The target is an SH3b domain-containing protein from Enterococcus.

Target sequence: MSKTNTPSRPLLKGENLPNKGTYKFTVATNVRTKPGLGHSVVAVYHSGDTITYIGKVIADGYVWLKYISGSGKVRYVAVV

Starting antibody Fv, numbered sequentially along each chain: VH: QITLKESGPTLVKPTQTLTLTCTVSGFSLADNIVHWIRQPPGKALEWLGVITEEGLTAYNAAFMSRLTITKDNSKNQVVLTMNNMDPVDTATYYCARNPLTLNALDYWGQGTLVTVSS VL: DIQMTQSPSSLSASVGDRVTITCKASQDIGNYLAWYQQKPGKAPKLLIYDASSRFTGVPDRFSGSGYGTDFTFTISSLQPEDIATYFCQQVLMTPSTFGQGTKLEIK

The structures and binding effects described here, however plausible, are computed rather than measured.

Round 1 makes the substitution light T94→D in CDR-L3, where the threonine only grazes target I68, S69 and G70. The substitution is expected to lower affinity sharply, and the starting antibody remains the working design. The aspartate hydrogen-bonds to the backbone of target T52, but heavy H35, V50 and N98 lose contacts with target S71 and G72. A charge here may shift the antibody away from its fit around that loop.

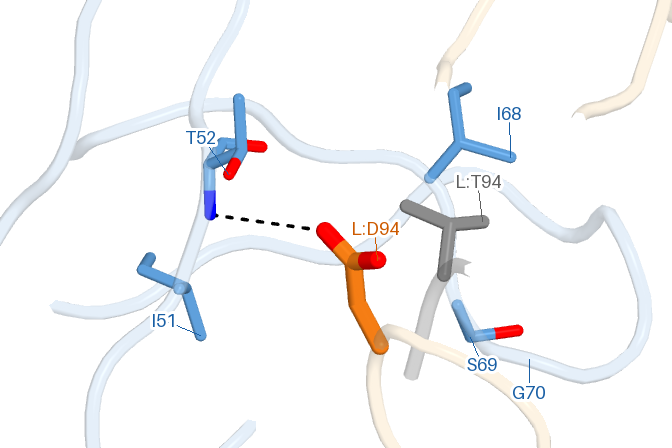
Light T94→D is shown with target I51, T52 and I68 to G70, with the old side chain gray, the new one orange and target residues blue. Each close-up shows one of several predicted models, with close polar atoms joined by dashes; the discussion ignores those that don't recur across predictions.

In round 2 the binder is changed by light M93→Y, replacing a methionine that rests against target Y45. No net effect on binding is predicted, and the substitution is not kept. The tyrosine retains the Y45 contact and adds packing and a hydrogen bond with target D49, while light T94 gains bonds to the target backbone. However, heavy H35 and L100 lose their hydrogen bonds to target S71 and K73, respectively, so gains and losses may cancel.

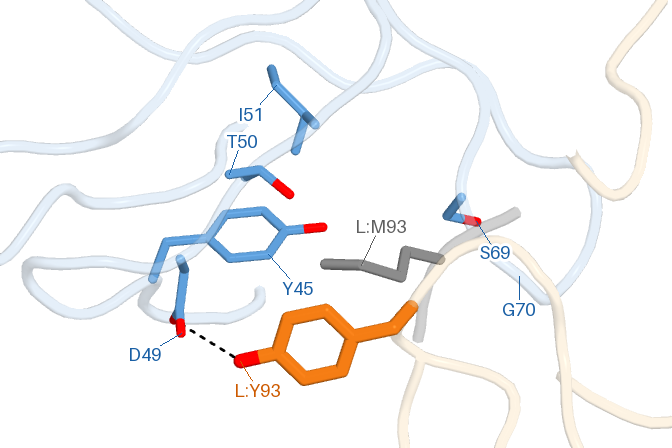
Light M93→Y is shown with target Y45, D49, T50 and I51.

Round 3 tests light L92→I. The leucine lies against target Y45 and forms a backbone-to-backbone hydrogen bond with target G70. The variant is predicted to bind about as well as the working design, which stays unchanged. Isoleucine gives up the Y45 packing but keeps the backbone bond, and light S96 now meets target G70. The exact shape of this side chain seems to matter little.

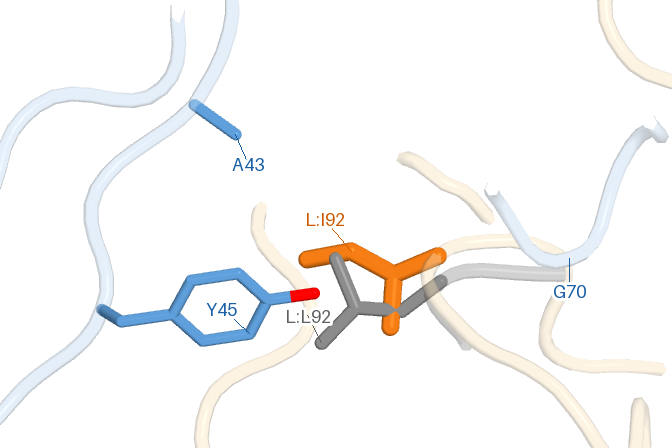
Light L92→I is shown with target A43, Y45 and G70.

Round 4 introduces light T94→N at the threonine that skims target I68, S69 and G70. Interaction with the target is predicted to be essentially unaffected, and threonine is retained. Asparagine makes the same glancing contacts. Since it is close to aspartate in size and shape, the comparison suggests that charge caused the penalty in round 1.

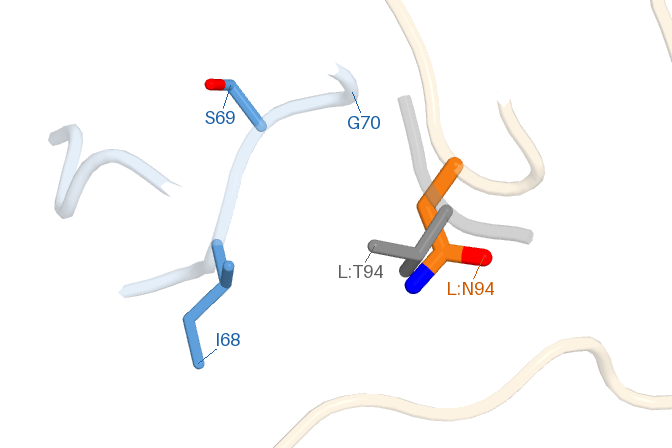
Light T94→N is shown with target I68, S69 and G70.

Round 5 combines heavy I33→L/P99→E. In CDR-H1, I33 sits against target G72 and K73, while P99 in CDR-H3 only brushes K73. The pair is predicted to render the binder far less potent at binding and is set aside. The variant cannot be placed reliably on the target, so no contacts explain the loss, and the two substitutions cannot be judged separately.

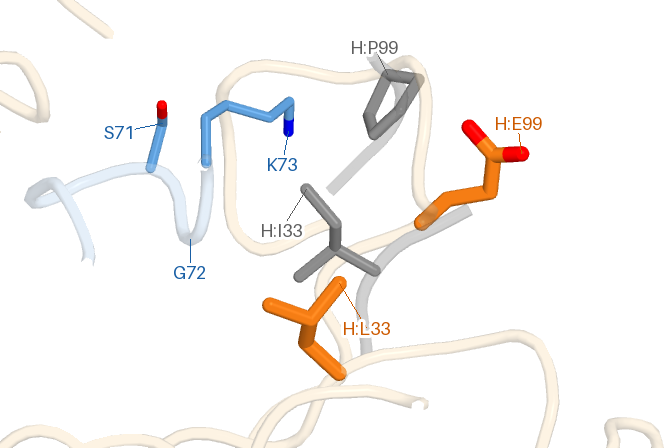
Heavy I33→L/P99→E is shown with target S71, G72 and K73.

Round 6 makes heavy I33→L/P99→Q, replacing the same two residues beside target G72 and K73. This pair is also expected to lower affinity greatly and is dropped. Again the bound arrangement is uncertain. Because glutamine is neutral, the charge of glutamate is unlikely to be the whole explanation for round 5. Altered branching at heavy 33, loss of the proline's constraint on CDR-H3, or both could be responsible.

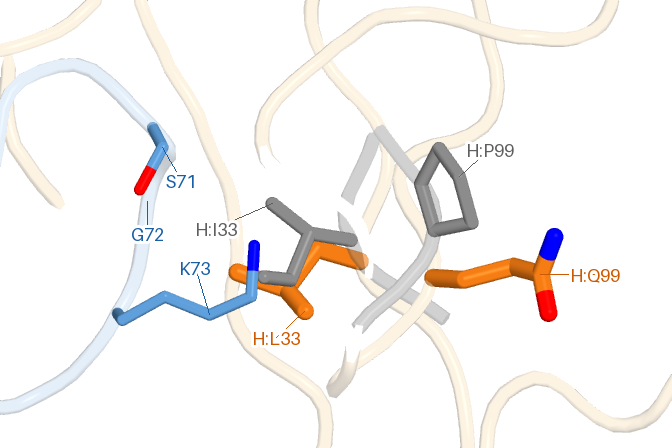
Heavy I33→L/P99→Q is shown with target S71, G72 and K73.

In round 7 the binder is changed by heavy L102→P, at a CDR-H3 residue whose backbone hydrogen-bonds to target K73. The computed result is no net change in binding, and leucine stays. Proline preserves the bond, which suggests that this position contributes mainly through its backbone.

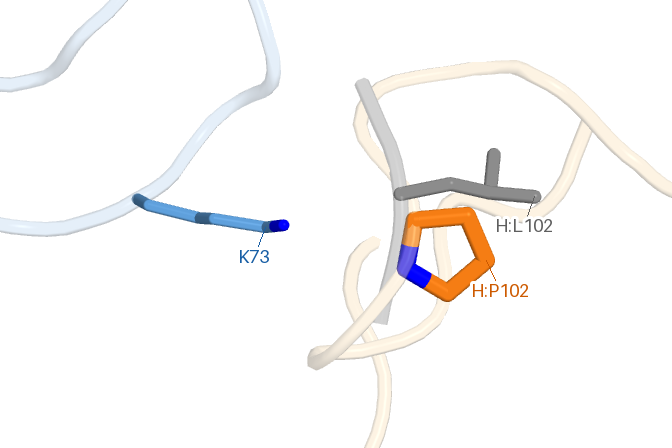
Heavy L102→P is shown with target K73.

Round 8 pairs heavy N98→P/light L92→I. The asparagine, in CDR-H3, packs against target S71, and the leucine contacts target Y45 and G70. The variant is predicted to bind far worse and is not carried forward. Heavy P98 hardly reaches S71, while light I92 now rests on target A43 and lacks the G70 bond. As the light substitution was tolerated alone, the proline is the likelier cause, by itself or in combination, perhaps because it distorts CDR-H3.

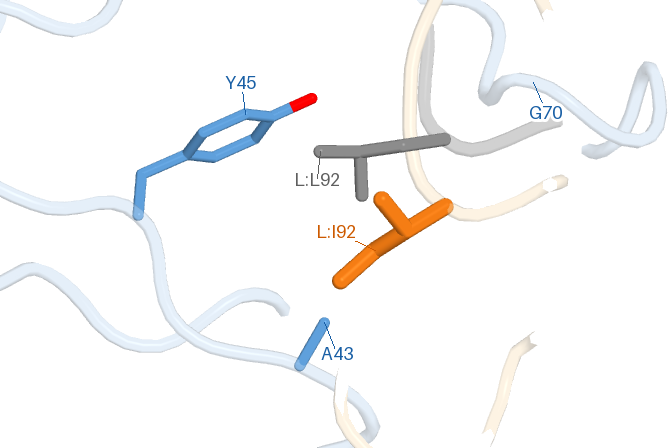
Light L92→I from round 8 is shown with target A43, Y45 and G70.

Round 9 tests light Y32→V/V91→L. In CDR-L1, Y32 hydrogen-bonds to the backbone of target V42. In CDR-L3, V91 bonds backbone to backbone with target G70 and S71 and also leans on S71. Interaction is predicted to be largely unaffected, so the working design stands. Light L91 keeps the valine's contacts, whereas V32 has no persistent partner. The bond to V42 may be dispensable, although one substitution could be compensating for the other.

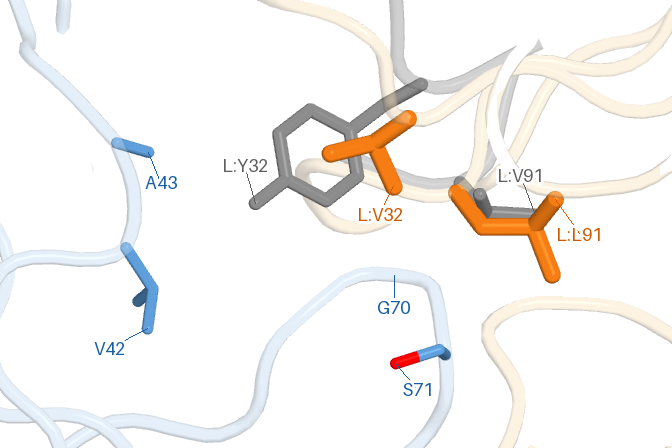
Light Y32→V/V91→L is shown with target V42, A43, G70 and S71.

Round 10 makes light T94→W, again replacing the threonine in faint contact with target I68 to G70. The substitution is expected to make the antibody a weaker binder and is not adopted. Tryptophan packs against target T52 and I68 and hydrogen-bonds to the T52 backbone. These added contacts do not explain the decline. Taken with aspartate and asparagine, the result suggests that the position suits a small, uncharged residue.

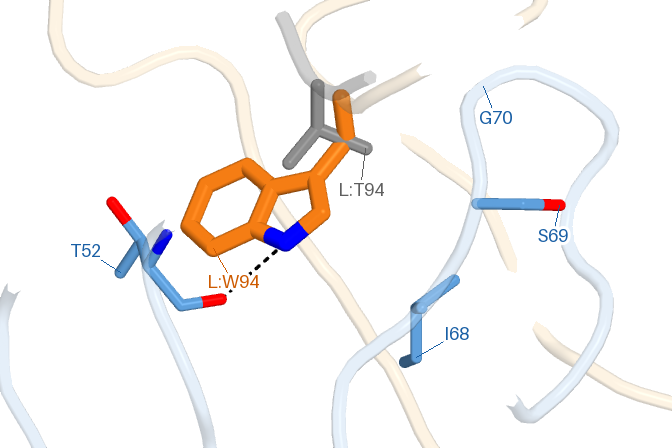
Light T94→W is shown with target T52, I68, S69 and G70.

Round 11 introduces heavy V50→H in CDR-H2, where valine lies against target G72. The substitution is expected to lower affinity severely, and valine is kept. No dependable model of the complex emerges. Glycine allows a close approach to the target backbone, so there may be no room for a larger, polar ring.

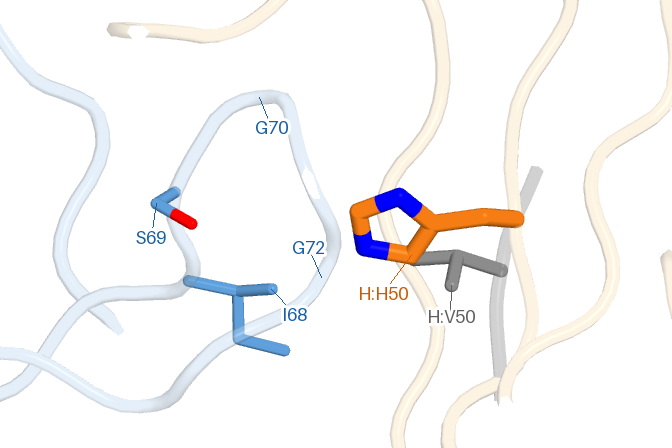
Heavy V50→H is shown with target I68, S69, G70 and G72.

In round 12 the binder is changed by heavy N98→I, replacing the asparagine that touches target S71. The predicted consequence is enhanced binding, and this variant becomes the working design. Isoleucine also packs against S71, while heavy N103 loses its hydrogen bond and packing with that serine, so the contacts alone do not account for the gain. A nonpolar side chain may be easier to bury here than an amide, provided it does not restrict the backbone as proline does.

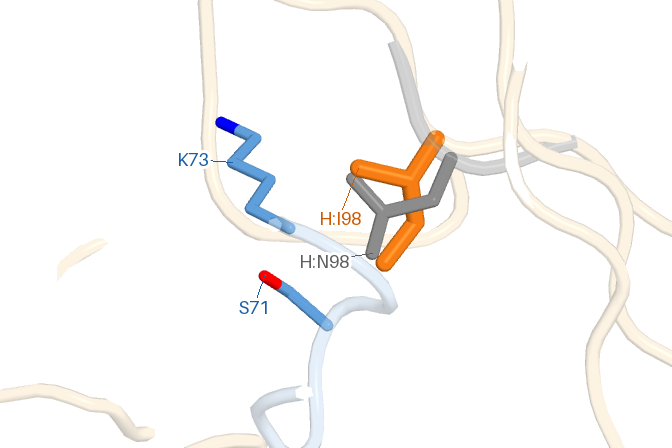
Heavy N98→I is shown with target S71 and K73.

Round 13 adds heavy L102→F, at the leucine whose backbone bonds to target K73. The variant is predicted to bind about the same as the new working design and is not retained. The backbone bond persists, and heavy N103 recovers its contacts with target S71 without evident benefit. Leucine, proline and phenylalanine all serve at heavy 102, consistent with a minor role for the side chain.

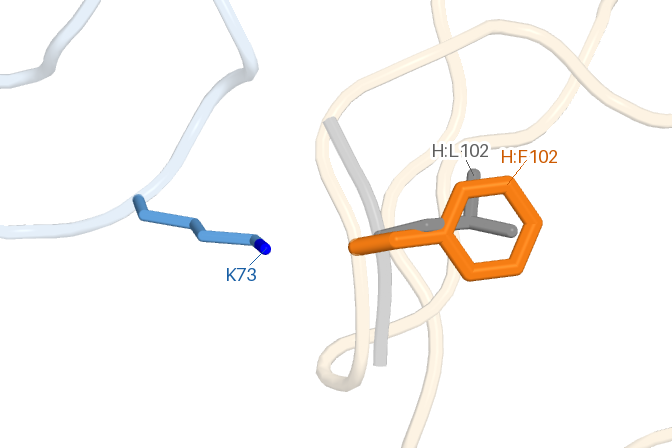
Heavy L102→F is shown with target K73.

Round 14 makes heavy N103→D in CDR-H3, where the asparagine hydrogen-bonds to target K73. Interaction with the target is predicted to be favoured, and the substitution joins heavy I98 in the working design. Aspartate forms a salt bridge with K73 and both hydrogen-bonds to and packs against target S71. Elsewhere, light M93 gains contact with target I51. The likely advantage is a negative charge opposite the lysine with almost no change in side-chain size.

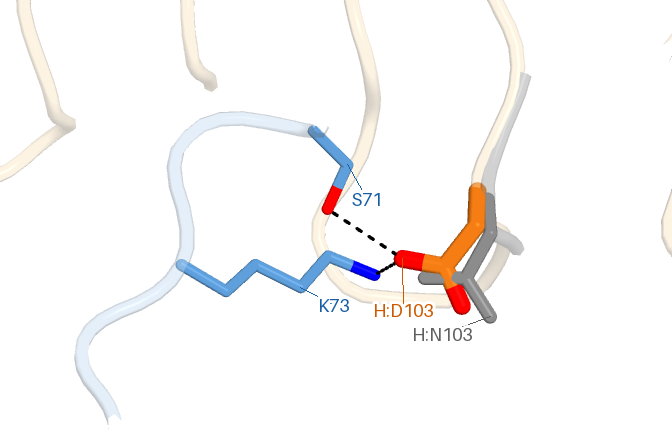
Heavy N103→D is shown with target S71 and K73.

Round 15 combines light F55→Y/M93→Q. In CDR-L2, F55 has no lasting contact with the target, while M93 now rests on target I51. The pair is predicted to render the binder more potent at binding, and both substitutions are carried forward. Light Q93 hydrogen-bonds to target Y45 and to the backbone of target T50, whereas Y55 still has no steady partner. The glutamine's bonds offer a plausible explanation, but neither substitution is tested alone, so the gain belongs to the pair.

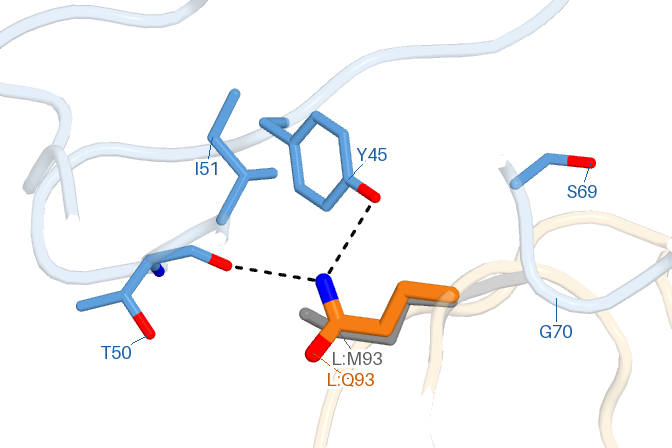
Light M93→Q is shown with target Y45, T50, I51, S69 and G70.

The best design of the series carries heavy N98→I/N103→D and light F55→Y/M93→Q. It is predicted to bind far better than the starting antibody, and its interface is modelled with confidence.

Final sequence: VH: QITLKESGPTLVKPTQTLTLTCTVSGFSLADNIVHWIRQPPGKALEWLGVITEEGLTAYNAAFMSRLTITKDNSKNQVVLTMNNMDPVDTATYYCARIPLTLDALDYWGQGTLVTVSS VL: DIQMTQSPSSLSASVGDRVTITCKASQDIGNYLAWYQQKPGKAPKLLIYDASSRYTGVPDRFSGSGYGTDFTFTISSLQPEDIATYFCQQVLQTPSTFGQGTKLEIK

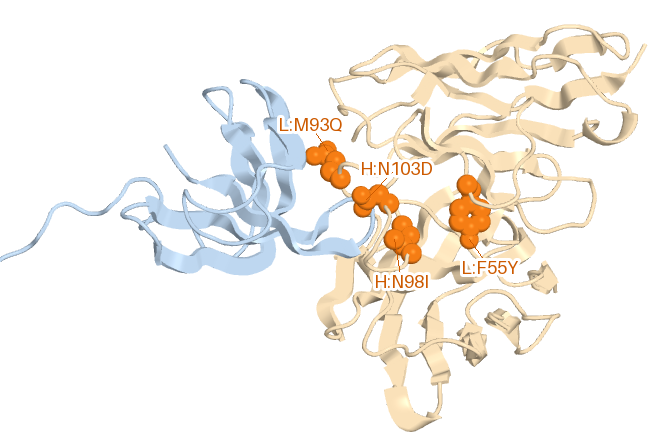
The final complex is shown with the target pale blue, the binder pale orange and the side chains that differ from the start as orange spheres.

The predictions favour a binder that fits closely around target G70 to K73 with both chains. On the heavy chain, this means nonpolar isoleucine at 98 against target S71, aspartate at 103 pairing with target K73, and histidine at 35 bonding to the S71 backbone. The branched aliphatic residues heavy I33 and V50 cover target G72, with heavy T52 and A58 against target I68. Heavy 100 and 102 and light 91 and 92 hold the same segment through backbone hydrogen bonds, and those that were varied can accept other nonpolar side chains. Beside this core, glutamine at light 93, tested together with tyrosine at light 55, supplies hydrogen bonds to target Y45 and T50, and light 94 is best kept small and neutral.

The predictions disfavour negative charge or bulk at light 94, histidine at heavy 50, probably proline at heavy 98, and the joint replacement of heavy I33 and P99. Extra contacts at the margin do not by themselves improve predicted affinity, particularly when they come at the expense of the hold on target S71 to K73.